# Mutating a minibinder against a Flavobacterium NTF2 family protein

The target is a nuclear transport factor 2 (NTF2) family protein from Flavobacterium, possibly a single domain of it: MKSSDTKESSIRAVLTNYFNGIYNGDVPLLQSVFYSQAIIGFDLSGETHFKTLNQYLEGVKNRKSPKELGEEFKMKIISLEIINNTAMAKVQVPIFEYDYYDFLSLIVVDGKWVISNKLASKVN

The starting design is a 67-residue minibinder: SAREAYEAILEALSEYVSEERLEDFKRGIRRRVERLMREKGLTREEALEKALEDFAGFILDAYIPSN

This is the structural model for those sequences.
């Protein structure tokens, strides 16, 4: 139970907090799931954009959240691969009338799983 | 009117974003308008006004919503 099952449970908890952070526009929760120097990149209609964590969180703060817009919560984990203290997740985040897919890299920092890389693509 | 505001926004955005981004903006607004009409019983004009208000933060950032 302290093997990949324990790691999987911890990572799924981080991803759940990530989803809830986005859905509720919860800046402190989102900040808590990211490494402070996480690489956050977006492919938005064929244009590549990068943000620092602070820039990303400012955007979250200054917009109406999916919950405020009355959107259904439809976020889900598509796949998760774990190798020792690293992981890759593919997730789907359908919000703002668009369908987003994220590749999330996770790693252990100070005994805690955090997202070190987010690459999101807007599909449709 | 909401229609006039929308057209002004489209014209302004056309100076700063690609044609593909502009079509994505139109698509997002259309989807939001249709949802508001369906779920809140709004007229198309009312729904457009609210959709523009709902997405104001994205419009100020040259409309590219990011998750």
């Amino acid at each position: 139970m302290k093997s990949s099952d324990t790691k999987e449970s911890s990572i799924r908890a981080v991803l759940t907090n990530y989803f809830n952070g986005i859905y509720n526009g919860d800046v402190p929760l989102l900040q808590s799931v990211f490494y402070s120097q996480a690489i956050i990149g977006f492919d938005l209609s064929g244009e590549t954009h990068f943000k620092t964590l602070n820039q990303y969180l400012e955007g979250v703060k200054n917009r109406k959240s999916p919950k405020e817009l009355g959107e259904e919560f439809k976020m889900k984990i598509i796949s998760l691969e774990i190798i020792n203290n690293t992981a890759m997740a593919k997730v789907q985040v359908p919000i703002f009338e668009y369908d987003y897919y994220d590749f999330l890299s996770l790693i252990v920092v100070d005994g805690k799983w955090v997202i070190s890389n987010k690459l999101a693509s807007k599909v449709n | 009117s909401a229609r006039e505001a929308y057209e002004a926004i489209l014209e302004a955005l056309s100076e700063y974003v690609s044609e593909e981004r502009l079509e994505d903006f139109k698509r997002g607004i259309r989807r939001r308008v249709e949802r508001l009409m369906r779920e809140k019983g709004l007229t198309r004009e009312e729904a457009l006004e609210k959709a523009l208000e709902d997405f104001a933060g994205f419009i100020l950032d040259a409309y590219i919503p990011s998750n």

The binder's second and third helices and its tail meet a site that includes target strand residues Leu44, Glu47, Tyr98, Tyr100 and Lys122, loop residues Ser45, Lys64, Phe96 and Glu97, and helical Leu69. All structures and binding outcomes here come from computation, not measurement. Each variant is built on the best design so far and compared with it.

## R21N and N67L

Binder Arg21, in helix 2, forms a salt bridge with target Glu47, while the tail's Asn67 hydrogen-bonds to target Tyr56, Asp102 and Lys118. Do R21N and N67L push predicted affinity up or down?

Result: Up, by a large margin, and both are carried forward. Asn21 packs against target Leu44 and hydrogen-bonds to its backbone and to Ser45, while Leu67 makes no lasting contact. A short polar side chain may suit position 21, but either mutation could be responsible.

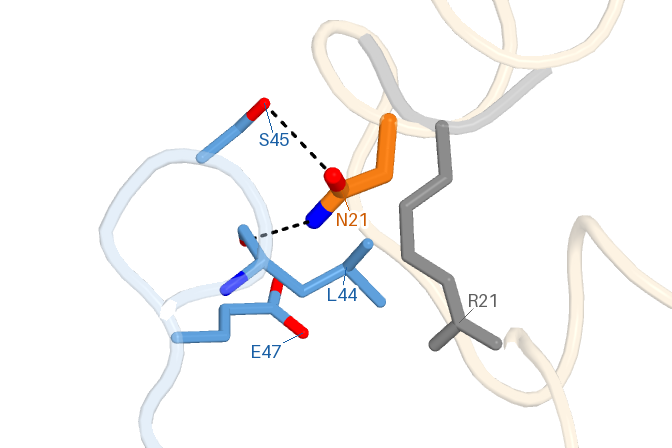
R21N near target Leu44, Ser45 and Glu47, with the old side chain gray, the new one orange and target residues blue. Here and below, any dashes link polar atoms that lie close in one sampled model; only those that persist from model to model count as bonds in the text.

## R32Q and R35W

In binder helix 2, Arg32 and Arg35 both form salt bridges with target Glu97, and Arg32 hydrogen-bonds to the target's Leu69 backbone. Are R32Q and R35W favourable for predicted binding?

Result: No, strongly unfavourable. The variant has no reliable placement on the target, plausibly because neither replacement offers Glu97 a positive charge.

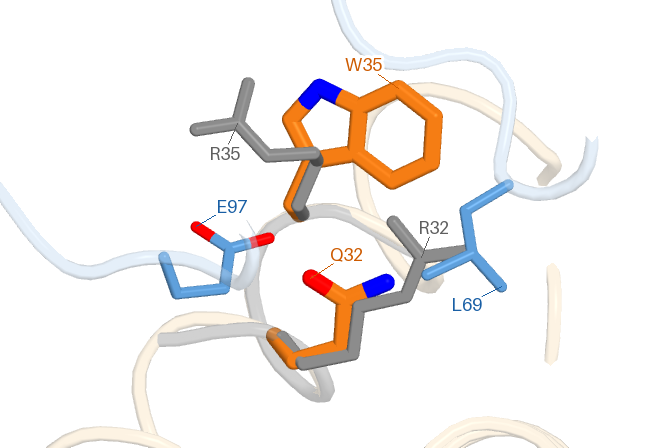
R32Q and R35W laid onto the earlier design's pose, with target Leu69 and Glu97.

## D24Q and D54E

Binder Asp24, in helix 2, contacts target Tyr98 and pairs with Lys122. Asp54, in helix 3, pairs with target Lys64 and rests against Leu69. Would D24Q and D54E be worth keeping?

Result: No, predicted binding declines sharply, and the docking becomes uncertain. Glutamate keeps the charge at position 54 but may be too long there, though its effect cannot be separated from that of D24Q.

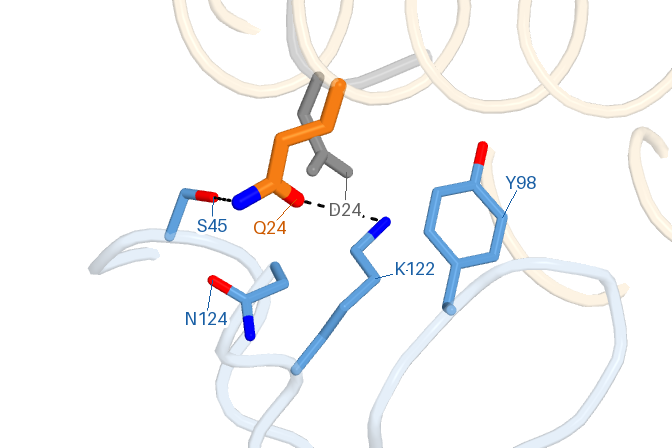
D24Q with target Ser45, Tyr98, Lys122 and Asn124.

## D54P

Binder Asp54 still contacts target Lys64 and Leu69. Does D54P alone raise or lower predicted affinity?

Result: It lowers it greatly, leaving no dependable binding geometry. Proline cannot form the salt bridge and lacks the backbone NH that a helix needs, so it probably harms both the contact and helix 3.

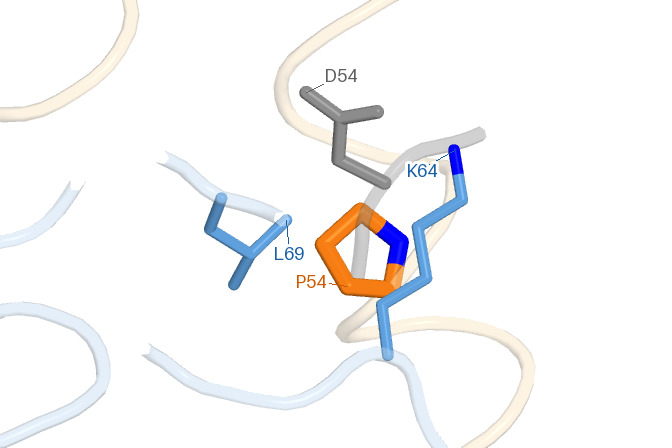
D54P laid onto the earlier design's pose, with target Lys64 and Leu69.

## A62V

Binder Ala62, in helix 3, only grazes target Leu44. Is A62V a favourable change?

Result: It is about neutral for predicted binding and is not kept. Valine does pack against Leu44, but this extra hydrophobic contact apparently adds little.

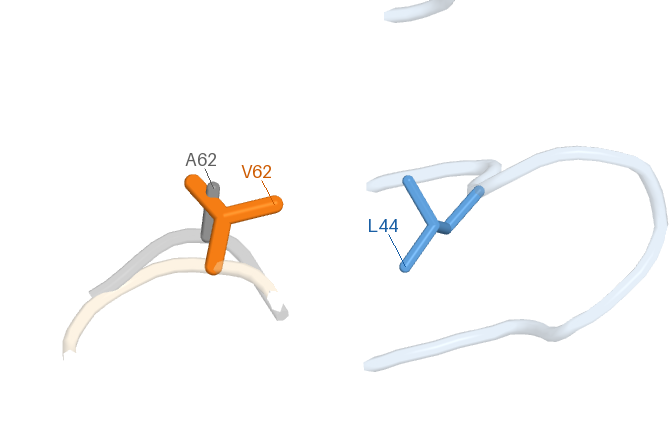
A62V with target Leu44.

## R27T and R35N

In binder helix 2, Arg27 brushes target Asn124 and Arg35 pairs with target Glu97. If R27T and R35N were adopted, would they earn their place?

Result: No, predicted binding declines. Thr27 has no stable partner, Asn35 offers Glu97 only a hydrogen bond, and binder Arg32 loses its own salt bridge to Glu97. Weaker charge pairing is a likely cause, although R27T may contribute.

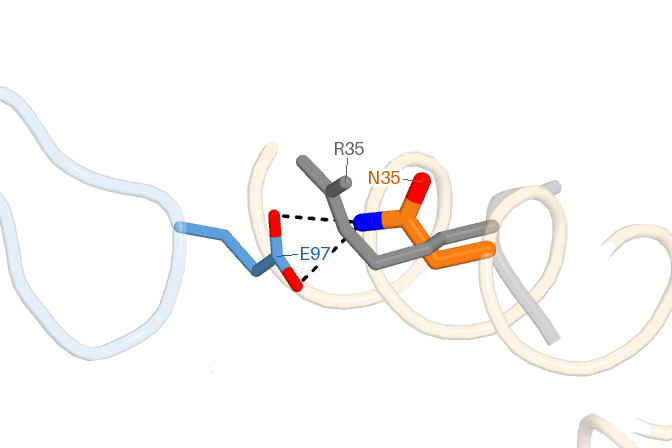
R35N with target Glu97.

## R27T and D61Y

Binder Arg27 lies at the edge of target Asn124, while Asp61, in helix 3, forms salt bridges with target Lys51 and Arg63. Which way do R27T and D61Y move predicted affinity?

Result: Down. Tyr61 keeps a backbone hydrogen bond to Lys51 and packs against target Glu58, Gly59 and Asn62, but the salt bridges are gone. Packing may be a poor substitute for charge here. Thr27, again without a partner, could share the blame.

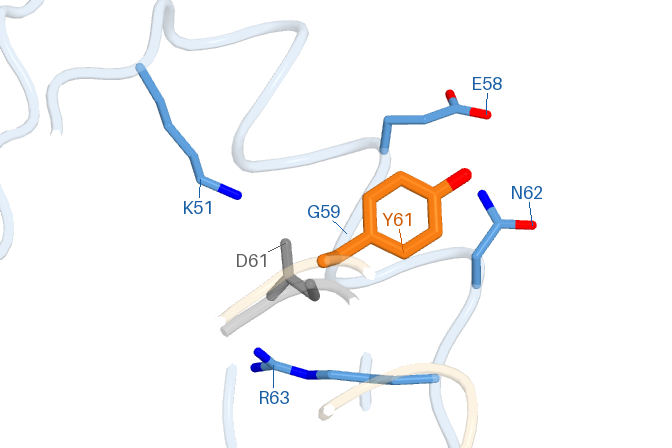
D61Y with target Lys51, Glu58, Gly59, Asn62 and Arg63.

## F25Y and R32Q

In binder helix 2, Phe25 has slight contact with target Tyr98, and Arg32 engages target Glu97 and the Leu69 backbone. Could F25Y and R32Q favour binding?

Result: No, the prediction is strongly unfavourable, with no trustworthy arrangement of the complex. Arg35 remains this time, which suggests it cannot cover for Arg32, though the added hydroxyl at position 25 might also interfere.

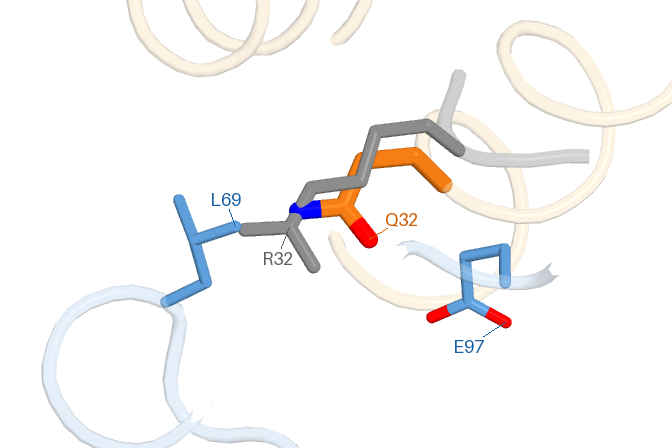
R32Q with target Leu69 and Glu97.

## S18R and R32H

Binder Ser18, in the loop before helix 2, hydrogen-bonds to target Glu47, and Arg32 links target Leu69 and Glu97. Are S18R and R32H worth adopting?

Result: No, predicted binding falls steeply and the binder's position is unresolved. Histidine is shorter than arginine and mostly uncharged, so it probably cannot make the same link. The part played by S18R is unknown.

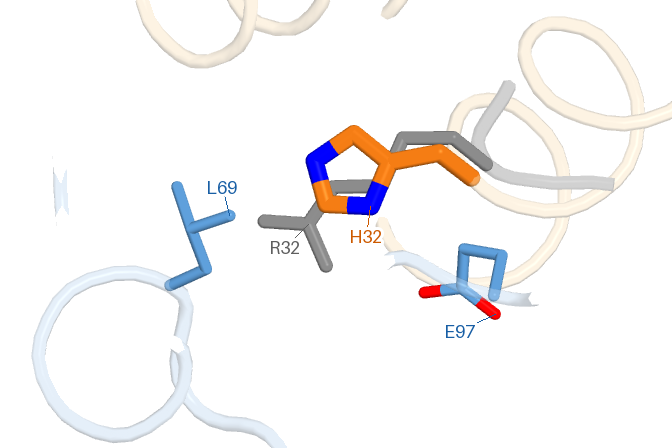
R32H with target Leu69 and Glu97.

## D24E and D61S

Binder Asp24 contacts target Tyr98 and Lys122, and Asp61 pairs with target Lys51 and Arg63. Do D24E and D61S send predicted affinity up or down?

Result: Down. Glu24 retains the Lys122 salt bridge and adds a hydrogen bond to target Ser45, whereas Ser61 keeps only its backbone bond to Lys51. As with D61Y, the missing charge at position 61 is the likelier explanation, though it is not tested alone.

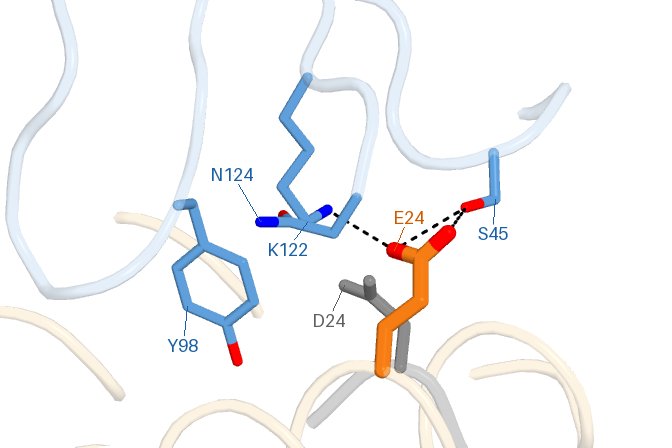
D24E with target Ser45, Tyr98, Lys122 and Asn124.

## D24K and Y63L

Binder Asp24 pairs with target Lys122, while Tyr63, in helix 3, packs against target Leu44 and hydrogen-bonds to Tyr98. Are D24K and Y63L favourable changes?

Result: No, predicted binding is far weaker, and no credible docking emerges. Lys24 would probably repel Lys122, and leucine has no hydroxyl to offer Tyr98. Either could matter.

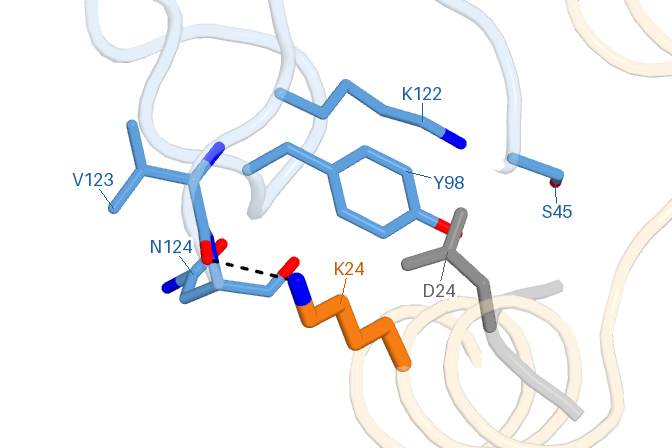
D24K with target Ser45, Tyr98, Lys122, Val123 and Asn124.

## A62E

Binder Ala62 makes only glancing contact with target Leu44. Would A62E be worth keeping?

Result: Yes, predicted binding improves, and the mutation is carried forward. Glu62 packs against target Leu44 and Tyr100, hydrogen-bonds to Tyr100 and forms a salt bridge with Lys122. Since valine made little difference, the gain probably comes from reaching these polar partners.

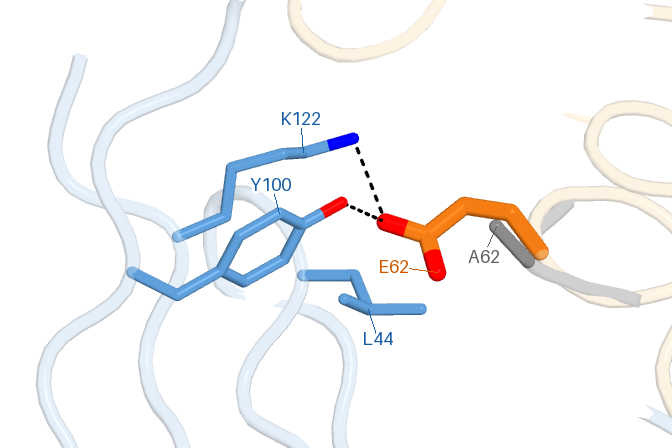
A62E with target Leu44, Tyr100 and Lys122.

## D24Q and F58W

Binder Asp24 lies against target Tyr98 and pairs with Lys122, and Phe58, in helix 3, packs against target Phe96 and Tyr98. Do D24Q and F58W raise or lower predicted affinity?

Result: They raise it, and both join the best design so far. Trp58 preserves the aromatic packing and adds a hydrogen bond to target Tyr100, which its ring NH makes possible. Gln24 trades the salt bridge for a hydrogen bond to the Lys122 backbone, perhaps affordable now that binder Glu62 pairs with that lysine. Neither mutation can be credited alone, but the earlier loss with D24Q evidently depended on D54E or on the surrounding sequence.

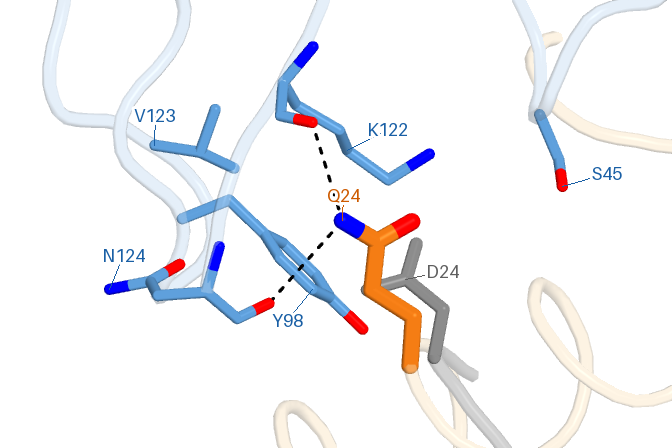
D24Q with target Ser45, Tyr98, Lys122, Val123 and Asn124.

## Q24M and G57W

Binder Gln24 contacts target Tyr98 and hydrogen-bonds to the Lys122 backbone, while Gly57, in helix 3, skims target Asn62 and Arg63. Is the pairing of Q24M and G57W favourable?

Result: No, it is strongly unfavourable for predicted binding. Met24 still packs but loses the bond to Lys122, and Trp57 presses against Asn62 and Arg63. Binder Trp58 loses its hydrogen bond to target Tyr100, and binder Asp61 its salt bridge to Arg63. The added bulk may be displacing useful polar contacts.

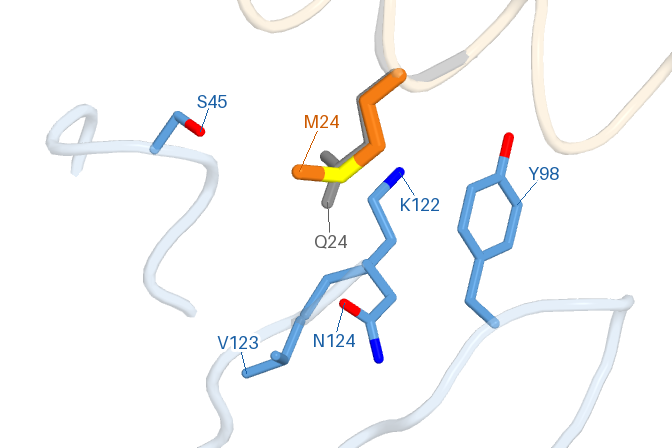
Q24M with target Ser45, Tyr98, Lys122, Val123 and Asn124.

## E62A

Binder Glu62 hydrogen-bonds to target Tyr100 and pairs with Lys122. With Gln24 and Trp58 now in the binder, is E62A worth adopting?

Result: No, predicted binding declines sharply. Alanine reaches neither partner, and new hydrogen bonds from Gln24 to target Ser45 and Lys122 do not compensate. The carboxylate may matter all the more now that position 24 is neutral.

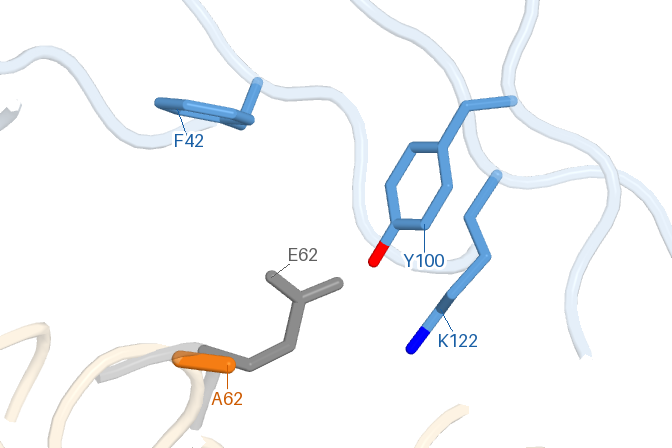
E62A with target Phe42, Tyr100 and Lys122.

## E20R and R31A

In binder helix 2, Glu20 hardly reaches target Ser45, while Arg31 packs against target Glu97 and Asn124 and hydrogen-bonds to the Glu97 backbone. Do E20R and R31A push predicted affinity up or down?

Result: Down. Arg20 packs against Ser45, but Ala31 retains only faint contact with Glu97. Losing the long arginine's hold on this loop is the likelier cause, though the mutations are not separated.

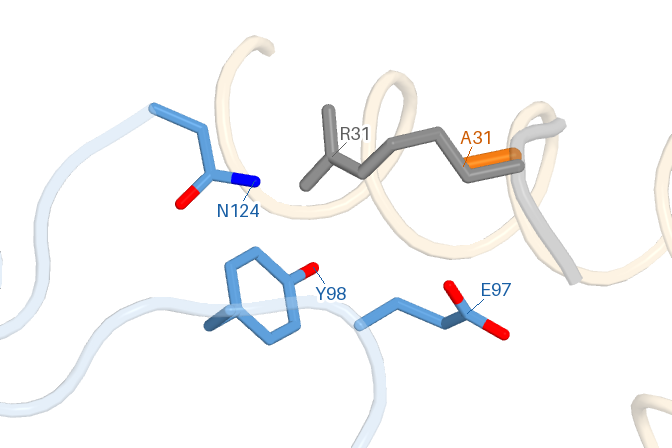
R31A with target Glu97, Tyr98 and Asn124.

## R32P and Y63H

Binder Arg32 engages target Leu69 and Glu97, and binder Tyr63 now hydrogen-bonds to target Lys122. Do R32P and Y63H favour binding?

Result: No, the prediction is strongly unfavourable, and the binder finds no convincing position. Proline removes the arginine and probably distorts helix 2, while the shorter His63 may fall short of Lys122.

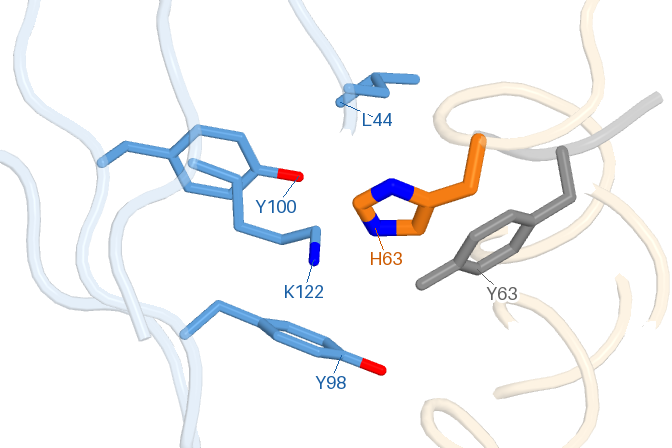
Y63H with target Leu44, Tyr98, Tyr100 and Lys122.

## G28V

Binder Gly28, in helix 2, hydrogen-bonds through its backbone to target Tyr98. Would G28V be worth keeping?

Result: No, predicted binding declines. Valine packs against Tyr98, but the backbone bond disappears, and binder Gln24 loses its own bond to Tyr98 and its contacts with target Lys122. Glycine probably leaves room for the tyrosine to approach the helix closely.

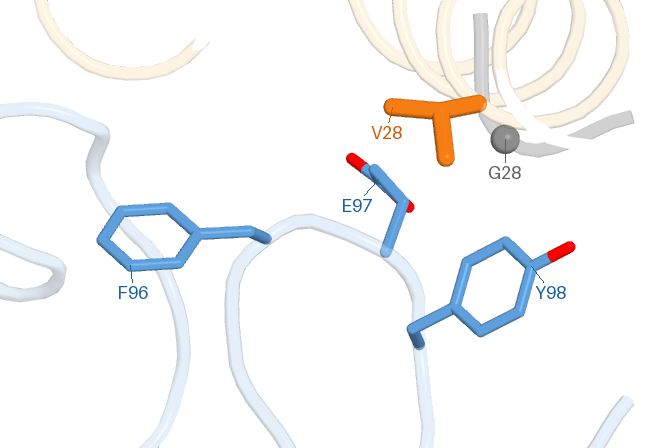
G28V with target Phe96, Glu97 and Tyr98.

## What this target wants from a binder

The best design overall carries R21N, D24Q, F58W, A62E and N67L, and is predicted to bind far better than the start, with a confidently modelled interface: SAREAYEAILEALSEYVSEENLEQFKRGIRRRVERLMREKGLTREEALEKALEDFAGWILDEYIPSL

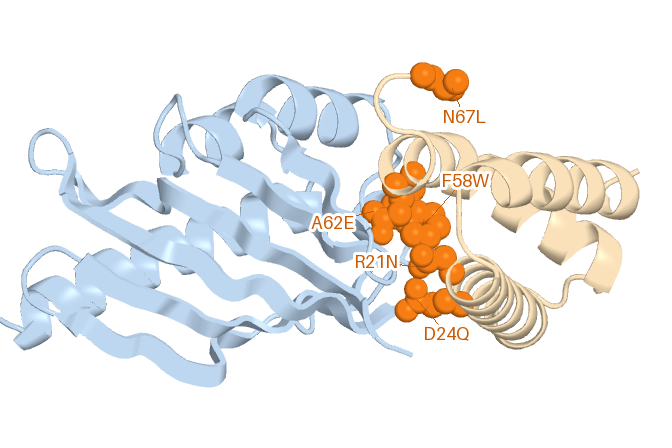
The final complex, with the target pale blue, the binder pale orange and side chains that differ from the start as orange spheres.

Along binder helix 2, the predictions favor arginines at positions 31, 32 and 35 around target Glu97, and glycine at 28, where target Tyr98 meets the backbone. Asn21 and Gln24 supply neutral hydrogen-bonding groups for the target's Leu44 and Lys122 backbones.

Along helix 3, they favor acids facing the target's positive charges: Asp54 for Lys64, Asp61 for Lys51 and Arg63, and Glu62 for Lys122 and the neighbouring Tyr100. Binder Phe55 and Trp58 provide aromatic packing around target Phe96, and binder Tyr63 hydrogen-bonds to Lys122. The evidence is clearest for Glu62, Gly28 and Asp54, each tested alone; the other preferences rest on paired mutations or modelled contacts.

The predictions argue against proline in these helices, replacing Arg32, lysine at 24, added bulk at 28 and possibly 57, and giving up polar contacts merely to gain packing.